Review of nanobody edits against a DUF503 domain protein

A phenylalanine one place from the C terminus is the most distinctive residue of this site, a large aromatic side chain in a region of strand and helix. It belongs to the target, a DUF503 domain-containing protein from Candidatus Glassbacteria.

Target sequence: MVIGVCTFDLYLAGIHSLKAKRGVLKRLKARIISKFNVSVAEVGAQDSWQRSRLAVAVVSNEQRFANQVLSKVSELVVSNGEVALIDQEMTFF

Starting nanobody (VHH): QVQLQESGGGLVQTGGSLRLSCKASGRTISLYAIAWSRQAPGKQREFVASIELLSGMKYYSGSVKGRFTVSRDNAKETVYLQMNDLKPEDSAVYYCAAHRPSADYPLGLDAEYWGRGTQVTVSS

Predicted complex (target, then binder):
Amino acid sequence: MVIGVCTFDLYLAGIHSLKAKRGVLKRLKARIISKFNVSVAEVGAQDSWQRSRLAVAVVSNEQRFANQVLSKVSELVVSNGEVALIDQEMTFF
Amino acid sequence: QVQLQESGGGLVQTGGSLRLSCKASGRTISLYAIAWSRQAPGKQREFVASIELLSGMKYYSGSVKGRFTVSRDNAKETVYLQMNDLKPEDSAVYYCAAHRPSADYPLGLDAEYWGRGTQVTVSS
């Protein structure tokens, strides 16, 4: 069993309230979940209107499959027009 | 052809730090990922961390996440493994390896090129 986790450090330009941030993140998380069989949660920067850290996790019996899924999630995040990707890291358990 | 040379291993006390270096050179080296693995006596070789030289993407084993950091210095053609908060279970021979990154490819355990290894020993 392999658990892959990718963390994304995000910048949300032009966001000036937690309500606006939640809307952006809700749409982004919904799009990720609709396309991939993964878990998504905000795991950091909850106090900032313009920053967020998202974690995306996948369970698989193959590291290759976990890496493929998380790489495609990363492409989706990068292509989202409401966030900028500051940094990302992958960890396999 | 790719050439790999590890250095920086040694004896350190529990809680200490070491920095391993892997000098990685060769034609088209920038298209490779450099991976660190380790093997303790009687155990299988295990993935530790890696970095893709072109993109800078970093990968970690969950067992070292938060304690170890992989990095690169392209001008020196060197990849580093900073190991903090070392524990006796981190004692092993550490190898660097070079492989072409791929979503279908294991993280360096069957890489094309391997270094000779450097011993890390963590004492109580």
């Amino acid at each position: 069993m392999v658990i892959g986790v990718c963390t994304f450090d995000l910048y949300l330009a032009g966001i000036h309230s937690l309500k606006a941030k939640r809307g952006v993140l809700k749409r982004l998380k919904a799009r990720i979940i609709s396309k991939f069989n993964v878990s998504v949660a905000e795991v950091g920067a909850q106090d900032s209107w313009q920053r967020s850290r998202l974690a995306v996790a996948v369970v698989s019996n193959e590291q290759r499959f976990a890496n493929q899924v998380l790489s495609k999630v990363s492409e989706l995040v990068v292509s989202n027009g409401e966030v900028a990707l500051i940094d990302q890291e992958m960890t396999f358990f | 052809q790719v050439q790999l040379q590890e250095s920086g291993g040694g004896l350190v006390q529990t809680g200490g730090s070491l920095r391993l270096s892997c000098k990685a050179s060769g034609r088209t080296i920038s298209l490779y990922a450099i991976a660190w693995s380790r093997q303790a006596p009687g155990k299988q070789r295990e993935f530790v961390a890696s970095i893709e030289l072109l993109s800078g993407m970093k990968y970690y084993s969950g067992s070292v996440k938060g304690r170890f950091t992989v990095s690169r210095d392209n001008a020196k053609e060197t990849v580093y493994l900073q190991m903090n908060d070392l524990k006796p279970e981190d004692s092993a021979v550490y190898y660097c390896a070079a492989h072409r990154p791929s979503a279908d490819y294991p993280l360096g355990l069957d890489a094309e090129y391997w270094g000779r290894g450097t011993q890390v020993t963590v004492s109580s």

All structures and binding outcomes here were computed, with no experiment behind them. Residues are numbered sequentially along each chain, not by an antibody scheme. Each variant was made from, and compared with, the best design so far, initially the starting nanobody.

1. Introducing Lys58Asn/Leu107Arg gave a decline in predicted binding. The edits removed a positive charge from the binder's CDR2 and put one in place of a hydrophobic side chain in CDR3. Neither the start nor the variant could be placed reliably on the target, so contacts offered no explanation. Both edits were dropped.

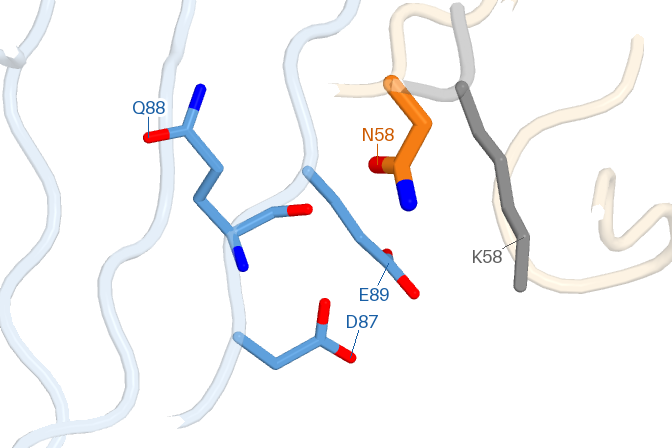
Lys58Asn is shown with target Asp87, Gln88 and Glu89, with the old side chain gray, the new one orange and target residues blue. Dashes in these pictures mark polar contacts in a single prediction; the text counts only contacts that most of the models share.

2. Applied to the starting binder, Leu107Ile was predicted to be neutral for binding. Isoleucine kept the size and hydrophobicity of this CDR3 residue while moving its branch closer to the backbone. The binding geometry remained uncertain, and leucine stayed.

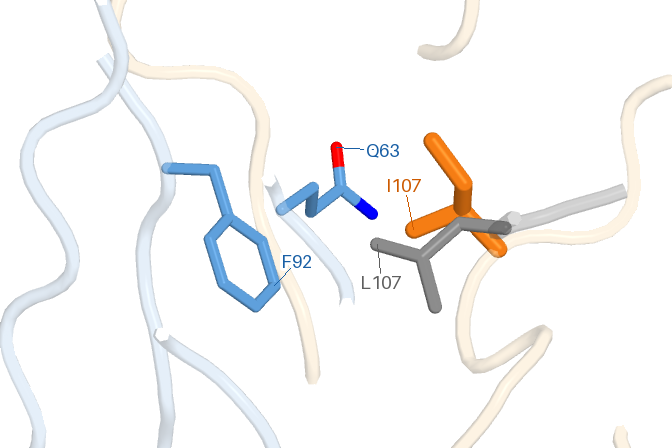
Leu107Ile is shown with target Gln63 and Phe92.

3. For Leu107Phe, the predicted call was little effect on binding. Whereas the leucine had no dependable placement, the phenylalanine lay against target Gln63 and Phe92. An aromatic ring is a reasonable partner for another ring, but these contacts brought no clear advantage, and the edit was not kept.

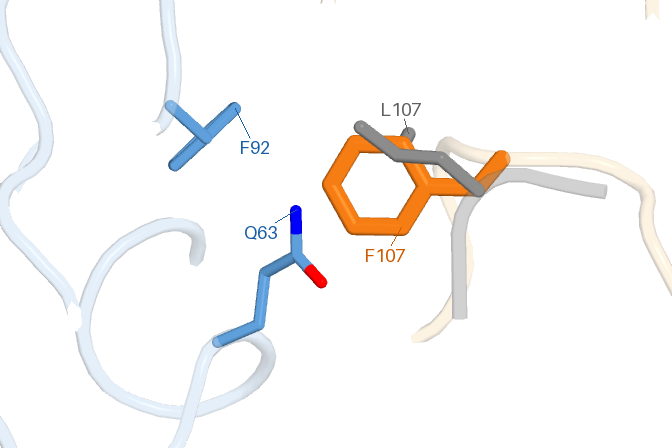
Leu107Phe is shown with target Gln63 and Phe92.

4. With Lys58Asn alone, the modelled binding became looser. The short, neutral amide was therefore unfavorable even without the CDR3 edit that accompanied it in variant 1. Lysine's charge or reach may have mattered, though no trustworthy contacts were available to show how. Lysine was retained.

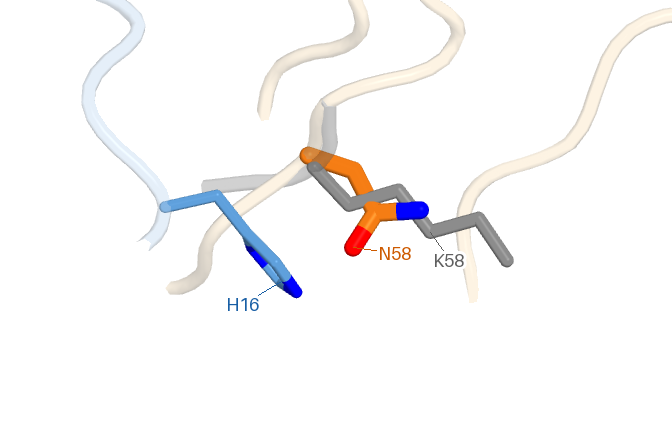
Lys58Asn is shown with target His16, with the old binder laid onto the new pose.

5. Variant Ser102His showed essentially no change in predicted affinity. It exchanged a small hydroxyl group in CDR3 for a bulkier imidazole ring. The binder's placement was unresolved before and after, and the edit was set aside.

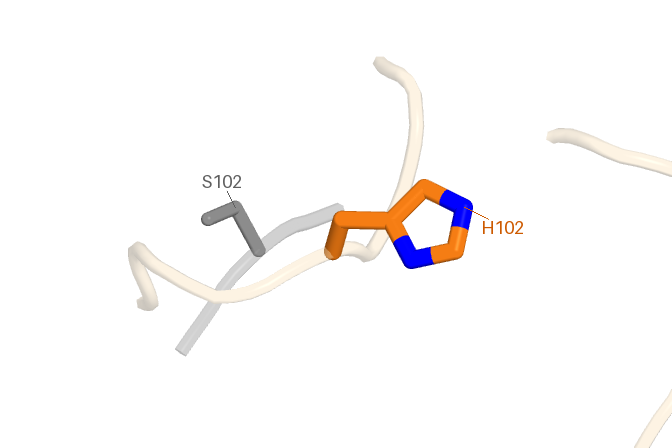
Ser102His is shown with no target residue close enough to draw.

6. Introducing Tyr59Asn brought a decline in computed binding. CDR2 lost a broad aromatic surface and gained a small polar group. Lost packing was a possible cause, but neither complex was defined well enough to confirm it, and tyrosine stayed.

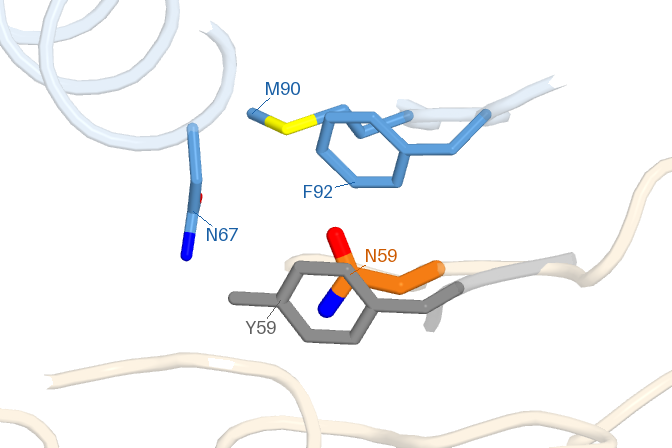
Tyr59Asn is shown with target Asn67, Met90 and Phe92.

7. Applied together, Lys58Asp/Leu107Pro were predicted to be detrimental to binding. One edit reversed a charge in CDR2, and the other constrained the CDR3 backbone. Without a reliable structure or a test of either edit alone, their effects could not be separated. Neither was kept.

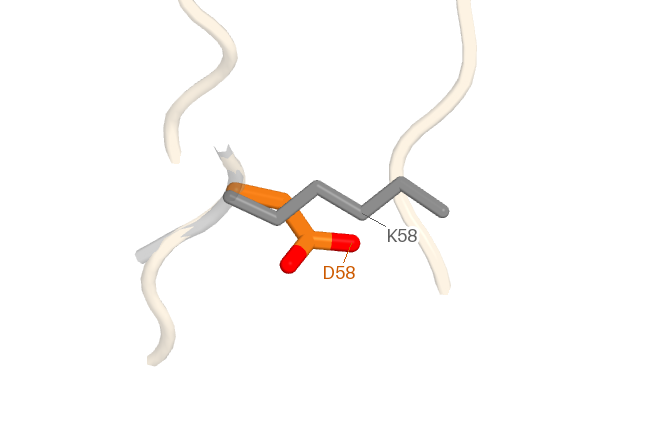
Lys58Asp is shown with the old binder laid onto the new pose and no target residue close enough to draw.

8. The prediction for Leu107Gly was that binding stayed about the same. The complex remained poorly defined, but tolerance of losing the whole side chain suggested that the starting binder depended little on this leucine. The edit was not carried forward.

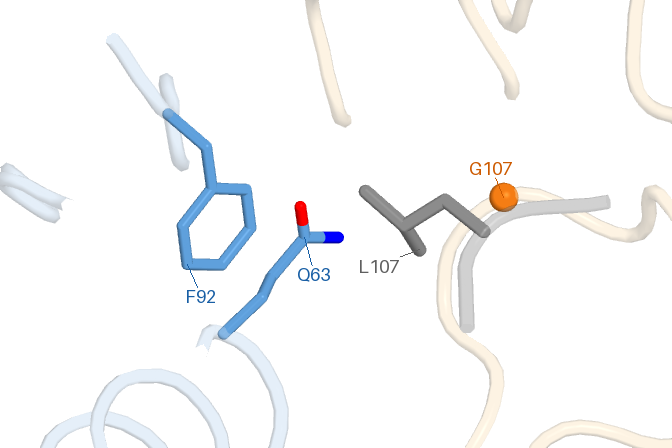
Leu107Gly is shown with target Gln63 and Phe92.

9. With Asp104Gly, looser binding was predicted. The edit removed a carboxylate from CDR3 and gave its backbone more freedom. Either could have been costly, and the uncertain structures did not distinguish them. Aspartate remained.

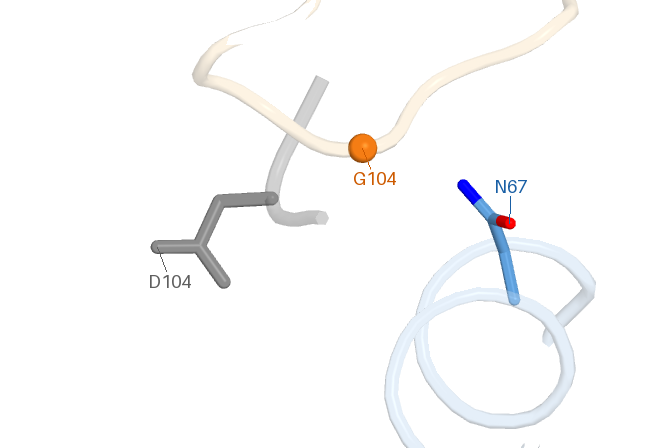
Asp104Gly is shown with target Asn67, with the old binder laid onto the new pose.

10. Variant Leu107Val left computed affinity roughly unchanged. The leucine's contacts had been unresolved, and the shorter valine made no consistent contact with the target. This fitted the tolerance seen with isoleucine, phenylalanine and glycine. The starting nanobody was still the best design so far.

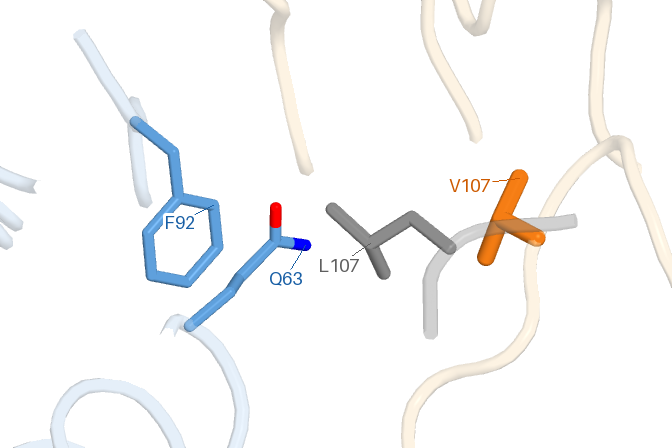
Leu107Val is shown with target Gln63 and Phe92.

11. Introducing Met57Phe produced a large improvement in predicted binding. With methionine at this CDR2 position, the binder had no settled placement. With phenylalanine, the side chain rested against Leu85, Asp87 and Gln88 on a target strand. A rigid, flat ring can cover both a leucine and the carbon portions of polar neighbors, and it probably anchored CDR2 better than flexible methionine did. This became the best design so far.

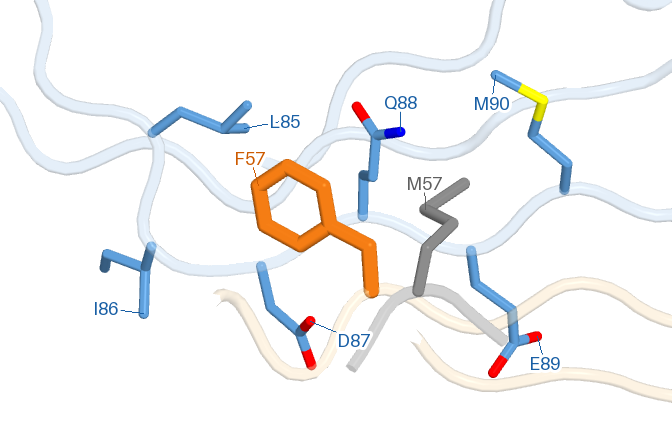
Met57Phe is shown with the target stretch from Leu85 to Met90.

12. Applied to this new binder, Lys58Val was predicted to be detrimental to binding. The lysine had formed a salt bridge with target Asp87, while its backbone hydrogen-bonded to the backbones of target Gln88 and Met90. Valine kept the Met90 bond and lay against target Glu89, but lost the other interactions. A short hydrocarbon seemed a poor match for this acidic patch, and the edit was dropped.

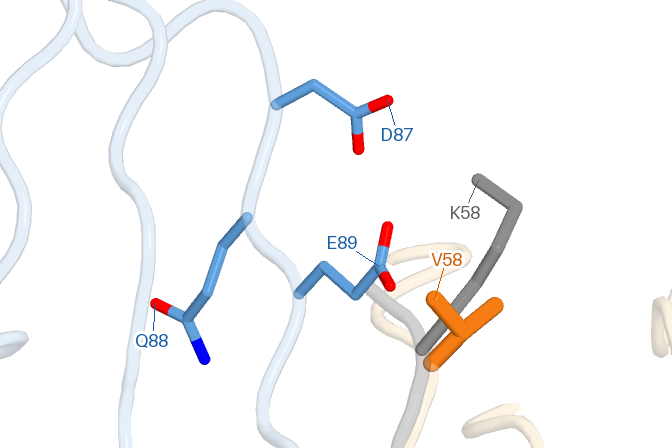
Lys58Val is shown with target Asp87, Gln88 and Glu89.

13. For Ser102Phe, the predicted call was no real effect on binding. Neither serine nor phenylalanine held a lasting contact with the target. Together with the earlier histidine variant, this suggested that added bulk here had nothing to engage. Serine stayed.

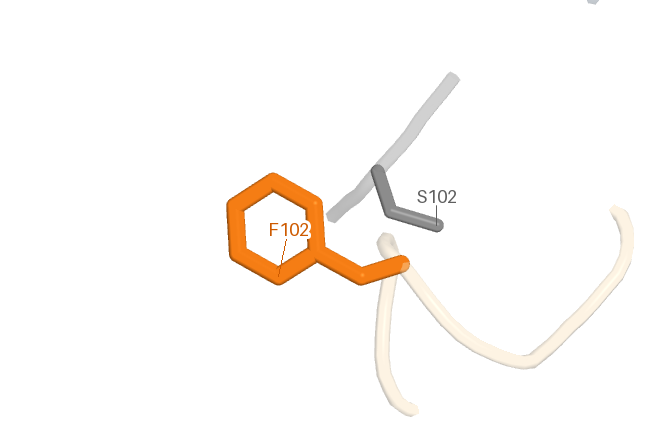
Ser102Phe is shown with no target residue close enough to draw.

14. With Lys58Arg, the modelled binding became tighter. Lysine had paired with target Asp87, whereas arginine formed salt bridges with both Asp87 and Glu89. The backbone bond to target Met90 persisted, although the one to Gln88 disappeared. Alternate residues on a strand face the same way, and arginine's longer reach and broad guanidinium group probably suited this acidic pair. Since valine had also lost the Gln88 bond, charge was the likelier explanation for their opposite outcomes. The edit joined Met57Phe in the best design so far.

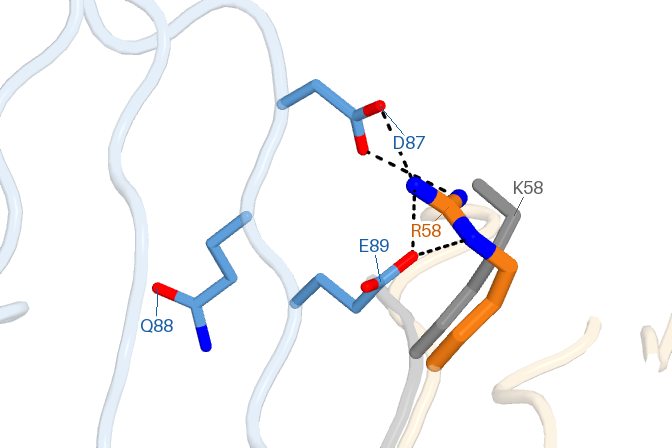
Lys58Arg is shown with target Asp87, Gln88 and Glu89.

15. Variant Tyr105Trp gave no appreciable change in predicted affinity. The CDR3 tyrosine had only grazed Asn67 on a target helix, and tryptophan did the same. The larger ring apparently found no further surface to cover and was not adopted.

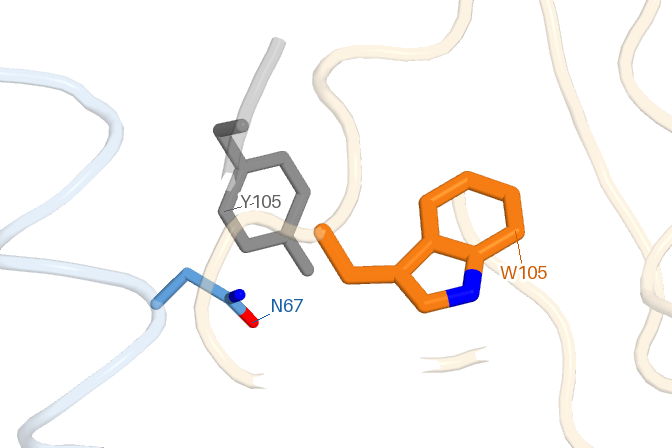
Tyr105Trp is shown with target Asn67, with the old binder laid onto the new pose.

16. Introducing Tyr105Leu/Pro106Ile gave an improvement in computed binding. Binder Leu105 kept the tyrosine's light contact with target Asn67 and also brushed Arg64. Binder Ile106 just reached target Gln63, where proline had made no consistent contact. Such faint contacts hardly explained the gain. Replacing proline may have let CDR3 settle differently against the helix, but neither edit was tested alone. Both were carried forward.

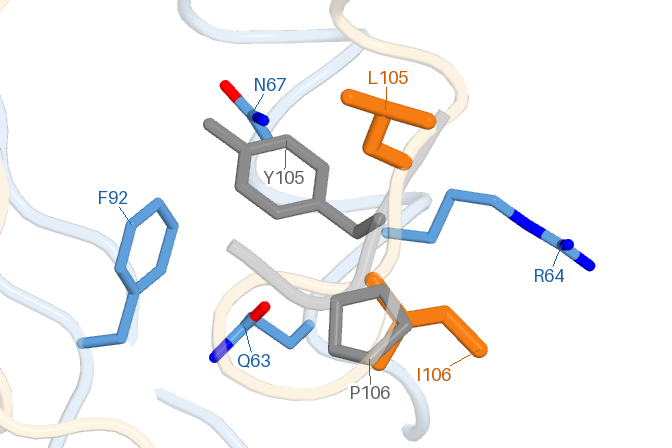
Tyr105Leu/Pro106Ile is shown with target Gln63, Arg64, Asn67 and Phe92.

17. Applied to that design, Tyr59Val/Asp104Ala was predicted to be strongly detrimental to binding. Binder Tyr59 had rested against target Met90, and valine contacted both Met90 and Phe92. Binder Asp104 had hydrogen-bonded to target Gln68, whereas alanine made a backbone hydrogen bond to target Arg64. The new contacts apparently did not make up for the lost ring, the lost carboxylate, or both. Variants 6 and 9 had suggested that each position was sensitive, so neither edit could be singled out. Both were discarded.

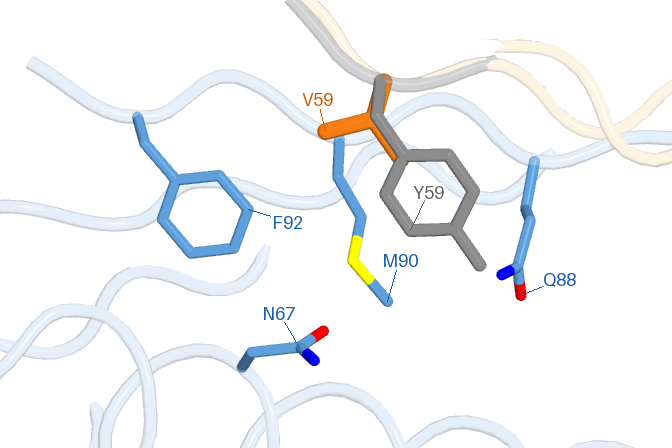
Tyr59Val is shown with target Asn67, Gln88, Met90 and Phe92.

18. The prediction for Arg58Tyr was sharply reduced binding. Arginine had bridged target Asp87 and Glu89 and made a backbone bond to Met90. With tyrosine, the binder could no longer be positioned reliably. A neutral ring cannot form those salt bridges, and the result agreed with the asparagine and valine variants in pointing to a need for positive charge. Arginine stayed.

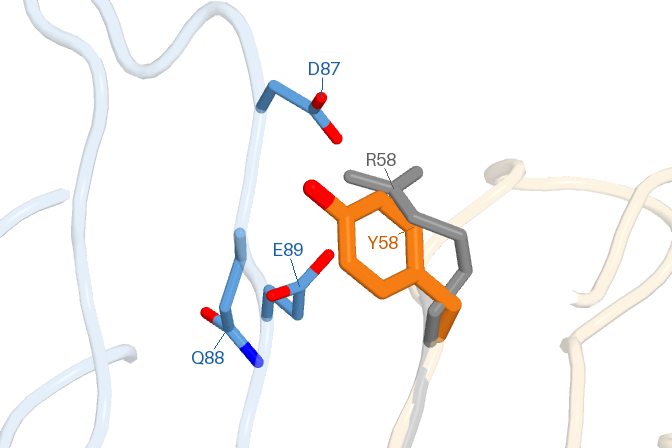
Arg58Tyr is shown with target Asp87, Gln88 and Glu89, with the variant laid onto the earlier design's pose.

19. Variant Phe57Val showed a large loss in predicted affinity. Phenylalanine had spanned target Leu85, Asp87 and Gln88, while valine reached only Gln88. Since methionine had also fared much worse, hydrophobicity alone seemed insufficient, and the ring's size and shape probably mattered. Phenylalanine was retained.

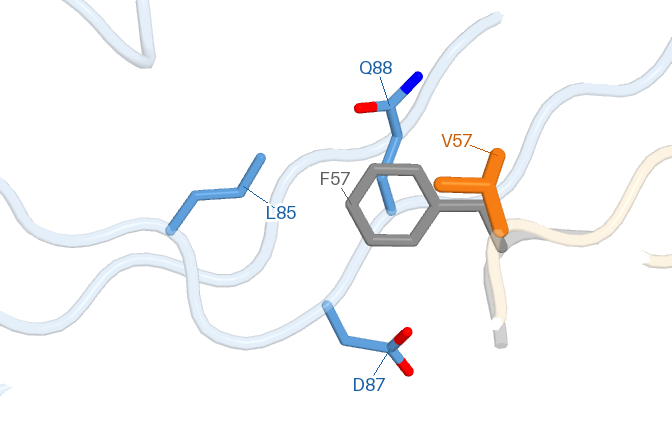
Phe57Val is shown with target Leu85, Asp87 and Gln88.

The best design overall was variant 16, carrying Met57Phe/Lys58Arg/Tyr105Leu/Pro106Ile. Its predicted binding was far better than that of the start, and its interface was modelled with confidence.

Final sequence: QVQLQESGGGLVQTGGSLRLSCKASGRTISLYAIAWSRQAPGKQREFVASIELLSGFRYYSGSVKGRFTVSRDNAKETVYLQMNDLKPEDSAVYYCAAHRPSADLILGLDAEYWGRGTQVTVSS

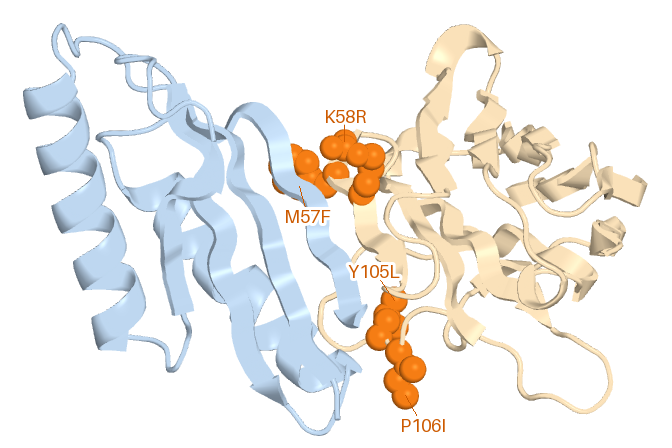
The final complex is shown with the target pale blue, the binder pale orange and the side chains that differ from the start as orange spheres.

The predictions favored a binder that ran CDR2 and the adjoining framework alongside the target's C-terminal strand. The clearest preferences were for phenylalanine at binder position 57, covering target Leu85, Asp87 and Gln88, and a positive side chain at binder position 58, preferably arginine, facing target Asp87 and Glu89. Tyrosine was favored at binder position 59, against target Met90.

The framework extended this pairing, although no edit tested it. Binder Tyr60 lay against target Glu89 and made backbone hydrogen bonds with target Met90 and Phe92. Binder Gly62 also bonded to the backbone of target Phe92, and binder Lys65 formed a salt bridge with target Glu89 while resting against Thr91.

CDR3 met the target helix. Binder Ala103 sat against target Asn67 and Gln68, and aspartate was favored at binder position 104, hydrogen-bonded to target Gln68. Binder Leu105 and Ile106 were supported only as a pair. Binder Leu107 contacted target Gln63 and Phe92, with a backbone hydrogen bond to Gln63, yet several replacements were tolerated in the starting design. Larger rings at binder positions 102 and 105 brought no predicted benefit. The predictions argued against giving up the binder's aromatic rings at 57 and 59, its positive charge at 58, or its aspartate at 104.